A methionine sits on a helix at one side of a broad, leucine-rich site on the target, a STAS/SEC14 domain-containing protein from Hymenobacter. Helices, strands and loops all contribute to this site, against which a 72-residue minibinder is modeled. Every structure and every change in binding described here comes from computation, with no laboratory measurement.

Target: MIIRYIPNFCLQHDPSFKVLRLEWVALSNPQLLRTSAQQLLALLRQLEVRHLLLDMNSLPDLQLTDQEWLGTHWMPGLVALDLERLVLVIDSHRVHNQLAVDALHDLVHPAIRFSSHYFADVASALDWLTDGSERLPALAAEWDARYPVPA

Starting binder: MTSLEKLEEIVREAAEDDDLSDRELFFIWFFLFLFLITADDDDDDDDVRQARRIIKLLAEVARRRRRRRRRR

The predicted pose of the binder on its target:
Amino acid sequence: MIIRYIPNFCLQHDPSFKVLRLEWVALSNPQLLRTSAQQLLALLRQLEVRHLLLDMNSLPDLQLTDQEWLGTHWMPGLVALDLERLVLVIDSHRVHNQLAVDALHDLVHPAIRFSSHYFADVASALDWLTDGSERLPALAAEWDARYPVPA
Amino acid sequence: MTSLEKLEEIVREAAEDDDLSDRELFFIWFFLFLFLITADDDDDDDDVRQARRIIKLLAEVARRRRRRRRRR
Repeated sequence: MIIRYIPNFCLQHDPSFKVLRLEWVALSNPQLLRTSAQQLLALLRQLEVRHLLLDMNSLPDLQLTDQEWLGTHWMPGLVALDLERLVLVIDSHRVHNQLAVDALHDLVHPAIRFSSHYFADVASALDWLTDGSERLPALAAEWDARYPVPA
Repeated sequence: MTSLEKLEEIVREAAEDDDLSDRELFFIWFFLFLFLITADDDDDDDDVRQARRIIKLLAEVARRRRRRRRRR
């Protein structure tokens, strides 16, 4: 199901997989960022999301004070959720081929209660989150119908 | 060299030559901050102190990039 009432985020929820796909976009209202981020945490808790996908490929240019707020006030709420898996999507050969990124993962891995990974594309991330479900093409089609990629 | 020392070097190089995108810097920031949240901010921990140094460096890189973009 596509969720459209939180600005600055493109959202897809599937209750059978307990998955929320999130893409962060700089579309309209940067001053609503903190409110939208708080609404997202409330939504994740209300929907009992266990599998969170953060697509970073459309990440906006954040003001430094907003990024600091996210770290100090928003991310603790994210860690406090009952997530089982967190995945980041970033299309970057440097991220995926550099050993220092593996060291970041190793630094965090023993400190969090959920599994985390990162992938170059959403299809691979969803495959990991759903253990290769046959329903993945339907999820992709629902998203692509609502958020078509410009030619 | 430790994993965090290698990371600090990568971020310093990005400050010099702009080779890392804003998304890549945010990715690094995200995991460092996730670590700090779970590490209870123990100031006696070398990894905590180094993670804070790298986060300050990321903020400096971001401020410098923002100033350059606004001049154009």

The methionine is the target's M75. The binder's second helix runs past it, presenting a row of aromatic and aliphatic side chains, while the first and third helices touch the edges of the site. Each design is built from the incumbent, the best binder so far, and compared with it.

## Design 1: F26Y, F35L, R69K

When F26Y, F35L and R69K are modeled together, the complex is strongly destabilized, and the starting binder remains the incumbent. The binder's F26 normally rests among target M56, L59, L62 and Q67, where an added hydroxyl may be hard to accommodate. Binder F35 covers target L107, and binder R69 forms a salt bridge with target D61. No reliable binding mode emerges, so the loss cannot be assigned to one replacement.

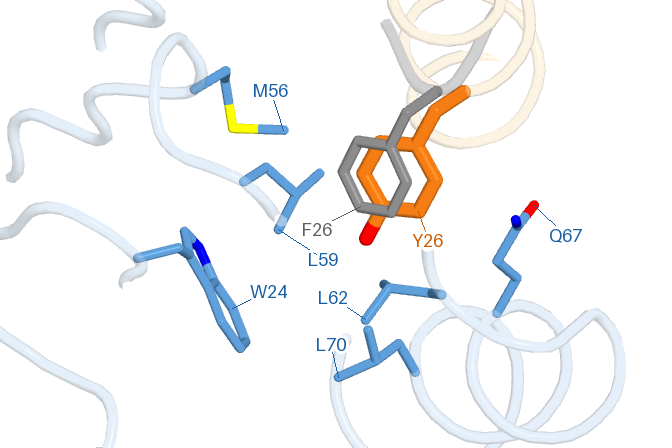
F26Y beside target M56, L59, L62 and Q67, with the old side chain in gray, the new one in orange and target residues in blue. Only one of the repeated predictions is pictured each time, with dashes for its possible hydrogen bonds; the text follows the consensus of the predictions, so the two can differ.

## Design 2: D19Q, F27V, W29T

The D19Q, F27V, W29T variant is predicted to bind far worse. In the incumbent, F27 reaches target L88, I90 and Y118 on the strands, and W29 lies along target Q67, L70, G71 and M75. Loop residue D19 only grazes target R94. The variant has no dependable placement, plausibly because small branched side chains cannot cover the surface that both rings did.

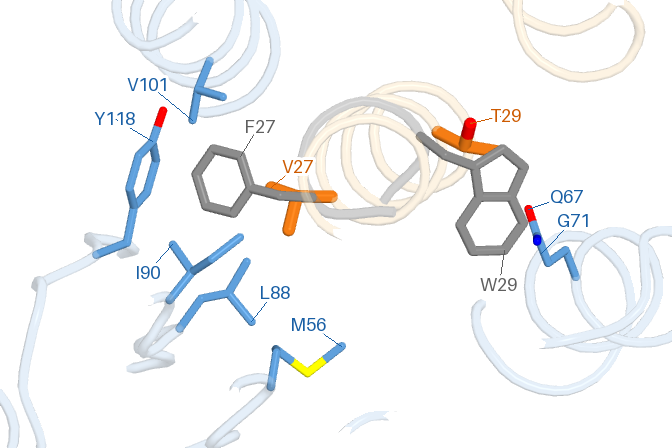
F27V and W29T with target Q67, G71, L88, I90 and Y118.

## Design 3: L4F, F26N, F30M

With L4F, F26N and F30M, predicted affinity comes out far behind the incumbent's. The binder's F30 ordinarily fills a hydrophobic pocket lined by target L54, M56, M75, L78, L86 and L88, while its L4 touches target L107. Flexible methionine may fill that pocket poorly, and asparagine puts a polar group in the oily surroundings of position 26, but the complex is too uncertain to separate these effects.

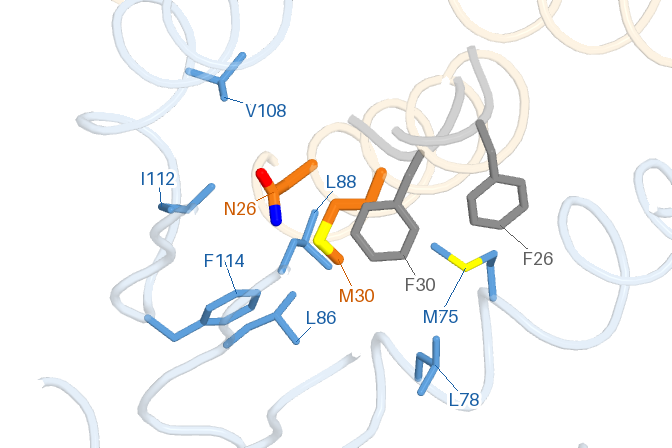
F30M and F26N, shown with target M75, L78, L86 and L88.

## Design 4: D19N, L20E, F26M

The variant assessed here carries D19N, L20E and F26M, and its computed binding is much weaker. The binder's loop residues 19 and 20 adjoin target R94, which might welcome a glutamate, yet no convincing complex forms. Methionine keeps position 26 hydrophobic, so the result suggests that the ring's shape matters too, although the loop replacements could also be responsible.

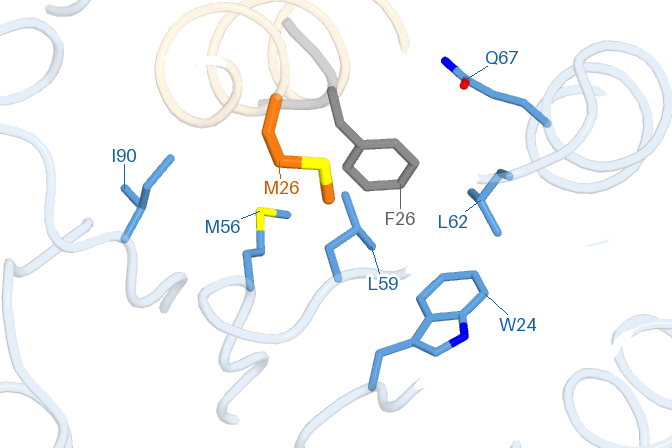
F26M, with the variant laid onto the earlier design's pose, near target M56, L59, L62 and Q67.

## Design 5: I10V, W29D, I37F

Modeling I10V, W29D and I37F greatly destabilizes the complex and leaves its geometry unresolved. Glycine leaves room for a flat ring to lie against a helix, and the binder's W29 uses that space over target G71. Aspartate likely gives up this packing while bringing charge toward target M75. Phenylalanine at binder position 37 may also crowd target P76 and V79, whereas I10 has little contact to lose.

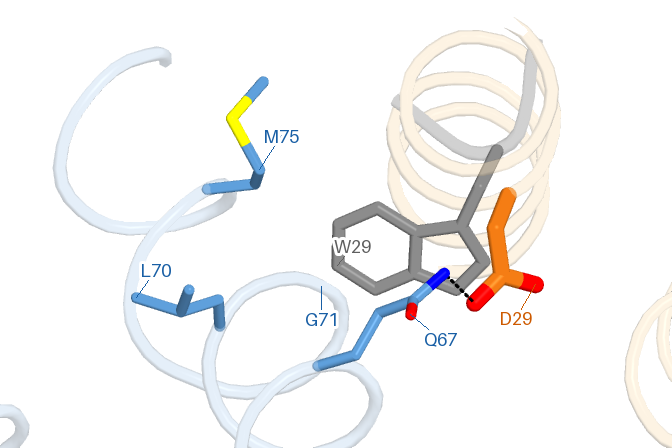
W29D opposite target Q67, L70, G71 and M75.

## Design 6: L4A, I28V, F31M

The L4A, I28V, F31M variant is expected to bind about as well as the incumbent, which is retained. The binder's A4 lets go of target L107, but V28 still meets target L104. Its M31 preserves the phenylalanine's contacts with target L88, L104 and V108 and adds Y118. Position 31 thus seems to manage without a ring when the side chain stays hydrophobic.

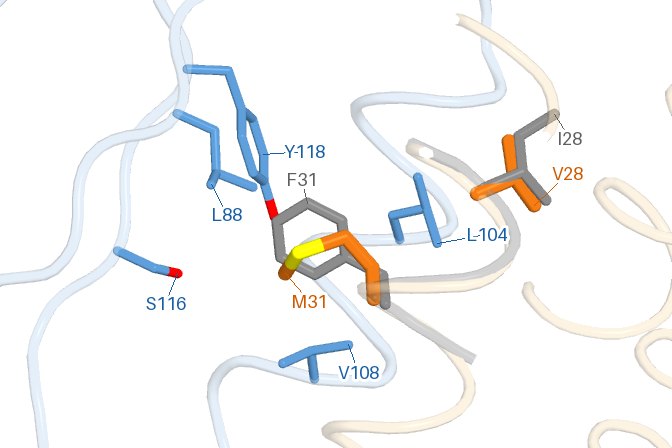
F31M and I28V with target L88, L104, V108 and Y118.

## Design 7: R23L, L34I, T38A

Set against the incumbent, the predicted affinity of the R23L, L34I, T38A variant comes out even, and nothing is carried forward. Binder position 23 exchanges a hydrogen bond to the backbone of target N57 for packing against target M56, I90 and R94. The binder's I34 keeps target M75 and shifts from V108 and I112 toward V79, while its A38 still touches target A111. Gains and losses may simply cancel.

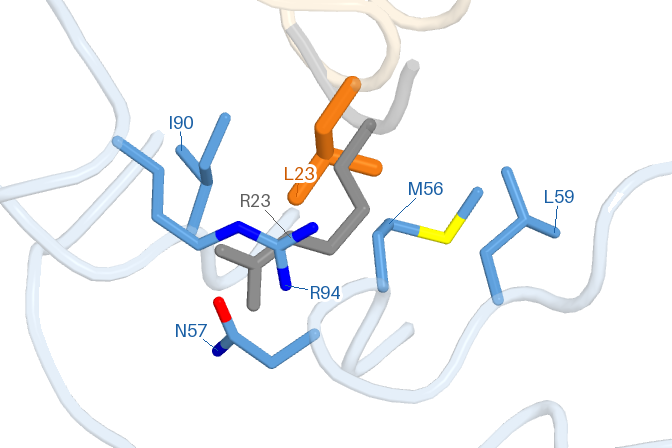
R23L among target M56, N57, L59, I90 and R94.

## Design 8: D19E, F30V, R69Y

For the D19E, F30V, R69Y variant, modeled binding is far weaker, with no trustworthy arrangement of the chains. Valine is probably too short to fill the pocket around target L78, L86 and L88 that the binder's F30 occupies. Tyrosine at binder position 69 also cannot form the salt bridge with target D61, so the pocket need not be the only cause.

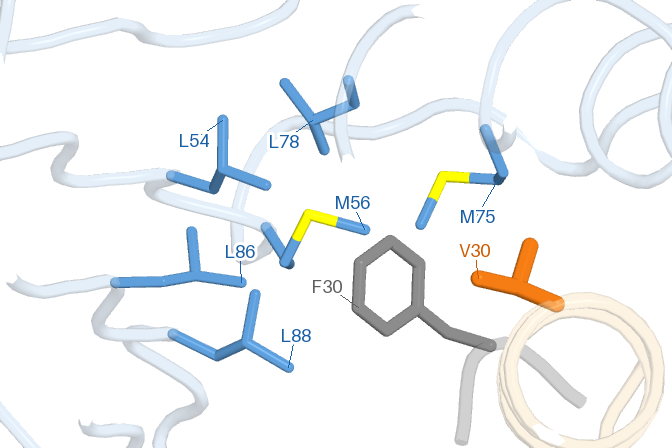
F30V with target L54, M56, M75, L78, L86 and L88.

## Design 9: F26N, F30L, I37K

When F26N, F30L and I37K are modeled, the complex is sharply destabilized. The binder's N26 hydrogen-bonds to target Q67 but loses target M56 and L62. Its L30 leaves the pocket for target Q67 and L70, and its K37 gives up target M75 and V79. Even the unchanged W29 slips off target G71 and M75. The helix appears displaced, and the new hydrogen bonding seems poor compensation for the lost hydrophobic burial.

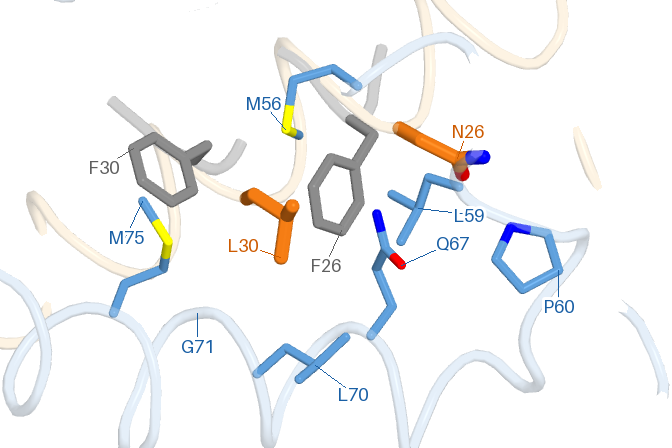
F30L and F26N with target M56, L59, Q67, L70 and M75.

## Design 10: D19S, T38A, A62Q

The D19S, T38A, A62Q variant is predicted to bind better, and it becomes the incumbent. The binder's Q62, on the third helix, retains contact with target L64 and adds a hydrogen bond to target Q67. Its small, nonpolar A38 meets target I112 as well as A111, while S19 still only brushes target R94. The new hydrogen bond is a plausible contributor, since T38A brought no net gain in design 7, but no replacement is tested alone.

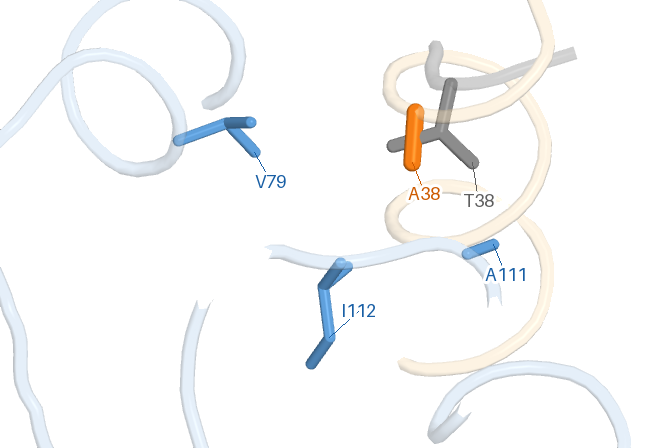
T38A near target V79, A111 and I112.

## Design 11: R23A, F33M, I54V

With R23A, F33M and I54V, computed affinity comes out level with the new incumbent, which stays. The binder's A23 forfeits the arginine's hydrogen bonds to target N57, apparently at little cost. Its M33 covers target G71 and M75 as phenylalanine did, and binder position 54 makes no lasting contact with either side chain.

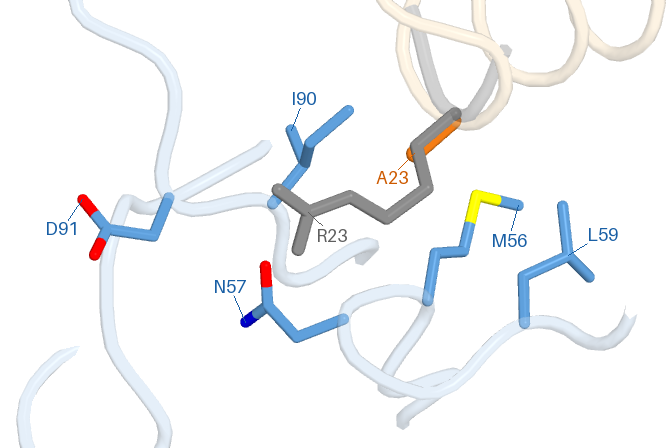
R23A with target M56, N57, L59 and I90.

## Design 12: R23A, L34E, R63Q

Here the replacements are R23A, L34E and R63Q, and predicted binding is weaker than the incumbent's. The binder's E34 loses target M75 and places a carboxylate against nonpolar target V108 and I112. Its Q63 still touches target L64, and its A23 rests on target I90. Because R23A was tolerated in design 11, the cost of burying a charge at position 34 is the likeliest explanation.

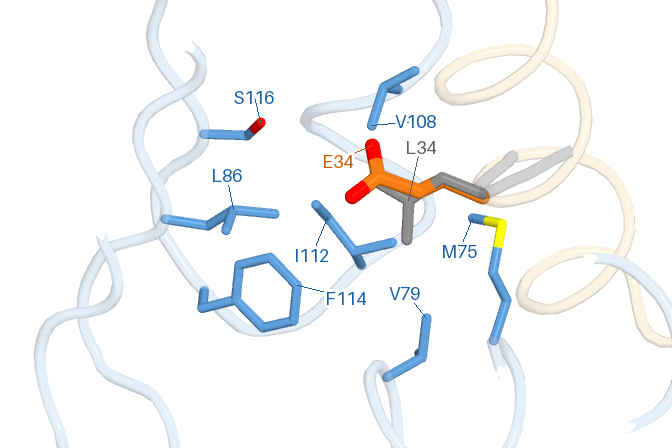
L34E with target M75, V79, V108 and I112.

## Design 13: F31L, L32R, R63Y

In the model, F31L, L32R and R63Y together destabilize the complex severely, and no clear binding mode remains. The incumbent's F31 and L32 both lie against target L104, and its R63 against target L64. As position 31 has already accepted methionine, suspicion falls more on the charge introduced beside target L104, though the tyrosine cannot be excluded.

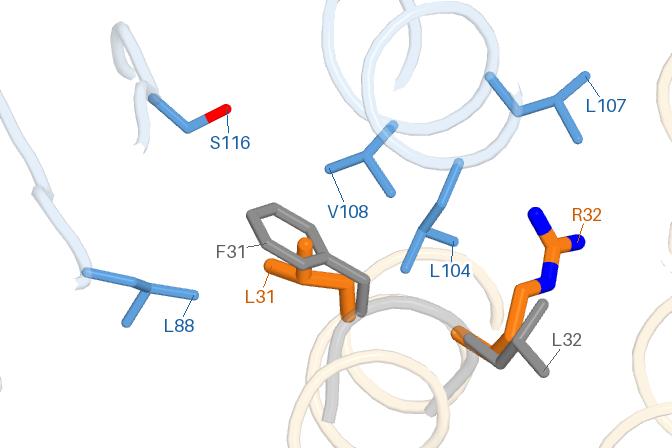
F31L and L32R with target L88, L104, L107 and V108.

## Design 14: F31L, L34I, A59L

The F31L, L34I, A59L variant is expected to bind better and takes over as incumbent, keeping the replacements from design 10. The binder's L31 holds target L88 and L104 while trading V108 for Y118, and its I34 settles on target M75 and V79. The binder's L59 lightly touches target L64, Q67 and E68. Aliphatic side chains seem to suit these positions, but some neighboring contacts are lost, and the contacts alone do not explain the gain. F31L now looks unlikely to have caused the loss in design 13 by itself.

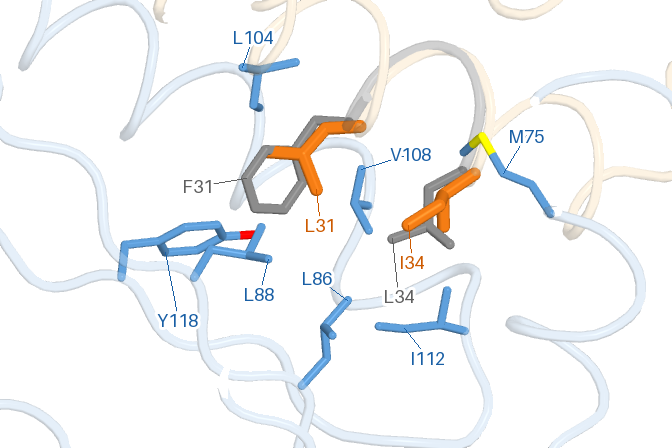
L34I and F31L with target M75, L88, L104, V108 and Y118.

## Design 15: L7I, R23L, I55V

The expected affinity of the L7I, R23L, I55V variant comes out even, leaving design 14 in place. The binder's L23 again replaces backbone hydrogen bonds with packing on target M56, L59, I90 and R94. Its I7 keeps target L104 and moves from A100 to A103, while position 55 stays clear of the target. These look like exchanges of similar value.

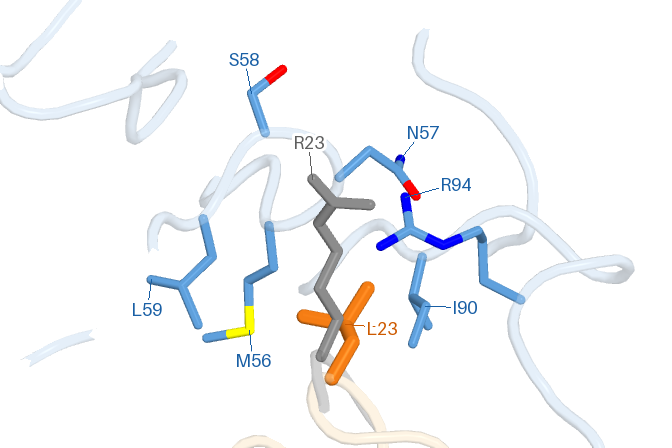
R23L beside target M56, N57, L59, I90 and R94.

## Design 16: R23L, R49Q, R70A

For R23L combined with R49Q and R70A, computed binding is on par with the incumbent's, so none is kept. Binder positions 49 and 70 have no steady contact with the target, making this the clearest view of R23L. The leucine packs as in design 15, and the binder's S21 and E24 again gain hydrogen bonds to the backbone of target R94 and H96, perhaps offsetting those the arginine made.

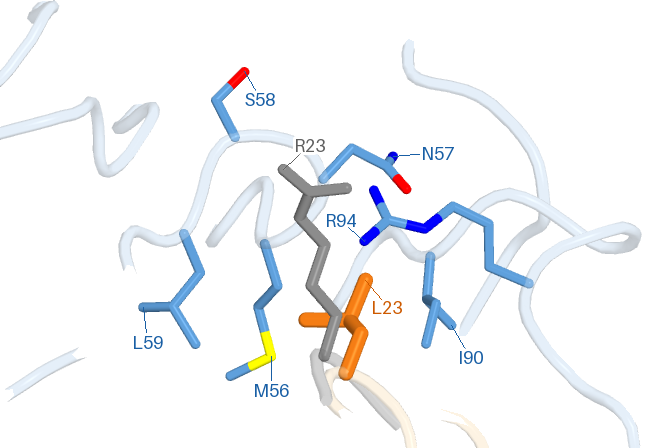
R23L with target M56, N57, S58, L59, I90 and R94.

## Design 17: F27Y, L31V, F33N

When F27Y, L31V and F33N are modeled, the complex is essentially unaffected, and the incumbent stands. The binder's Y27 keeps a ring against target M56, L88, I90 and Y118. Its V31 retains only target L104, and its N33 only target M75. Position 27 appears to tolerate a hydroxyl, while positions 31 and 33 can shed some packing.

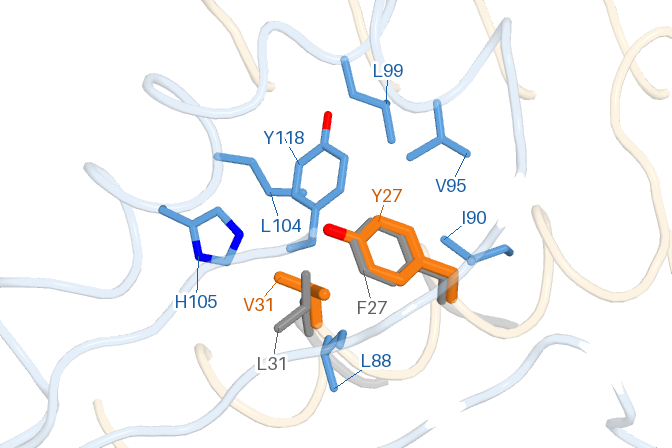
F27Y and L31V with target L88, I90, V95, L104 and Y118.

## What the predictions favor

The best binder overall is design 14, which carries D19S, F31L, L34I, T38A, A59L and A62Q. It is predicted to bind better than the starting binder, through a confidently modeled interface.

Final binder: MTSLEKLEEIVREAAEDDSLSDRELFFIWFLLFIFLIAADDDDDDDDVRQARRIIKLLLEVQRRRRRRRRRR

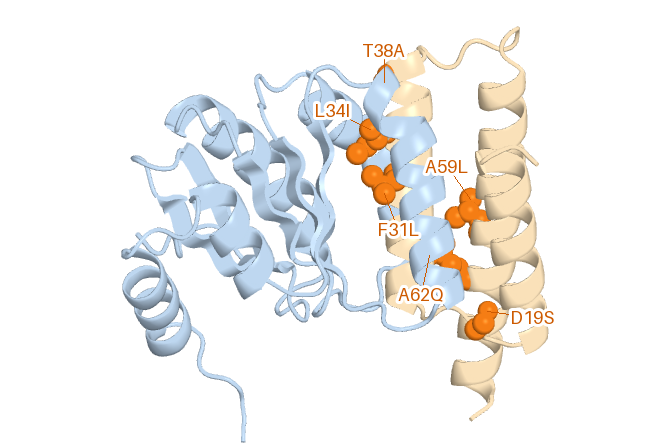
The whole final complex, with the target in pale blue, the binder in pale orange and side chains that differ from the start as orange spheres.

The predictions favor a hydrophobic second helix built around the binder's F26, W29 and F30, which face target L59 and L62, target G71 and M75, and the pocket at target L54 and L78, respectively. Every design altering one of these rings fares far worse, although always with other replacements present. Binder position 27 suits phenylalanine or tyrosine against the target's strands. Leucine at 31, isoleucine at 34 and alanine at 38 complete the favored surface, and glutamine at 62 offers a hydrogen bond to target Q67. Binder positions 23 and 33 accept both polar and nonpolar side chains.

The changes to avoid, on these predictions, are shrinking the central rings or adding polarity to them, and placing charge at binder positions 32, 34 or 37, which face the target's leucines, valines and M75.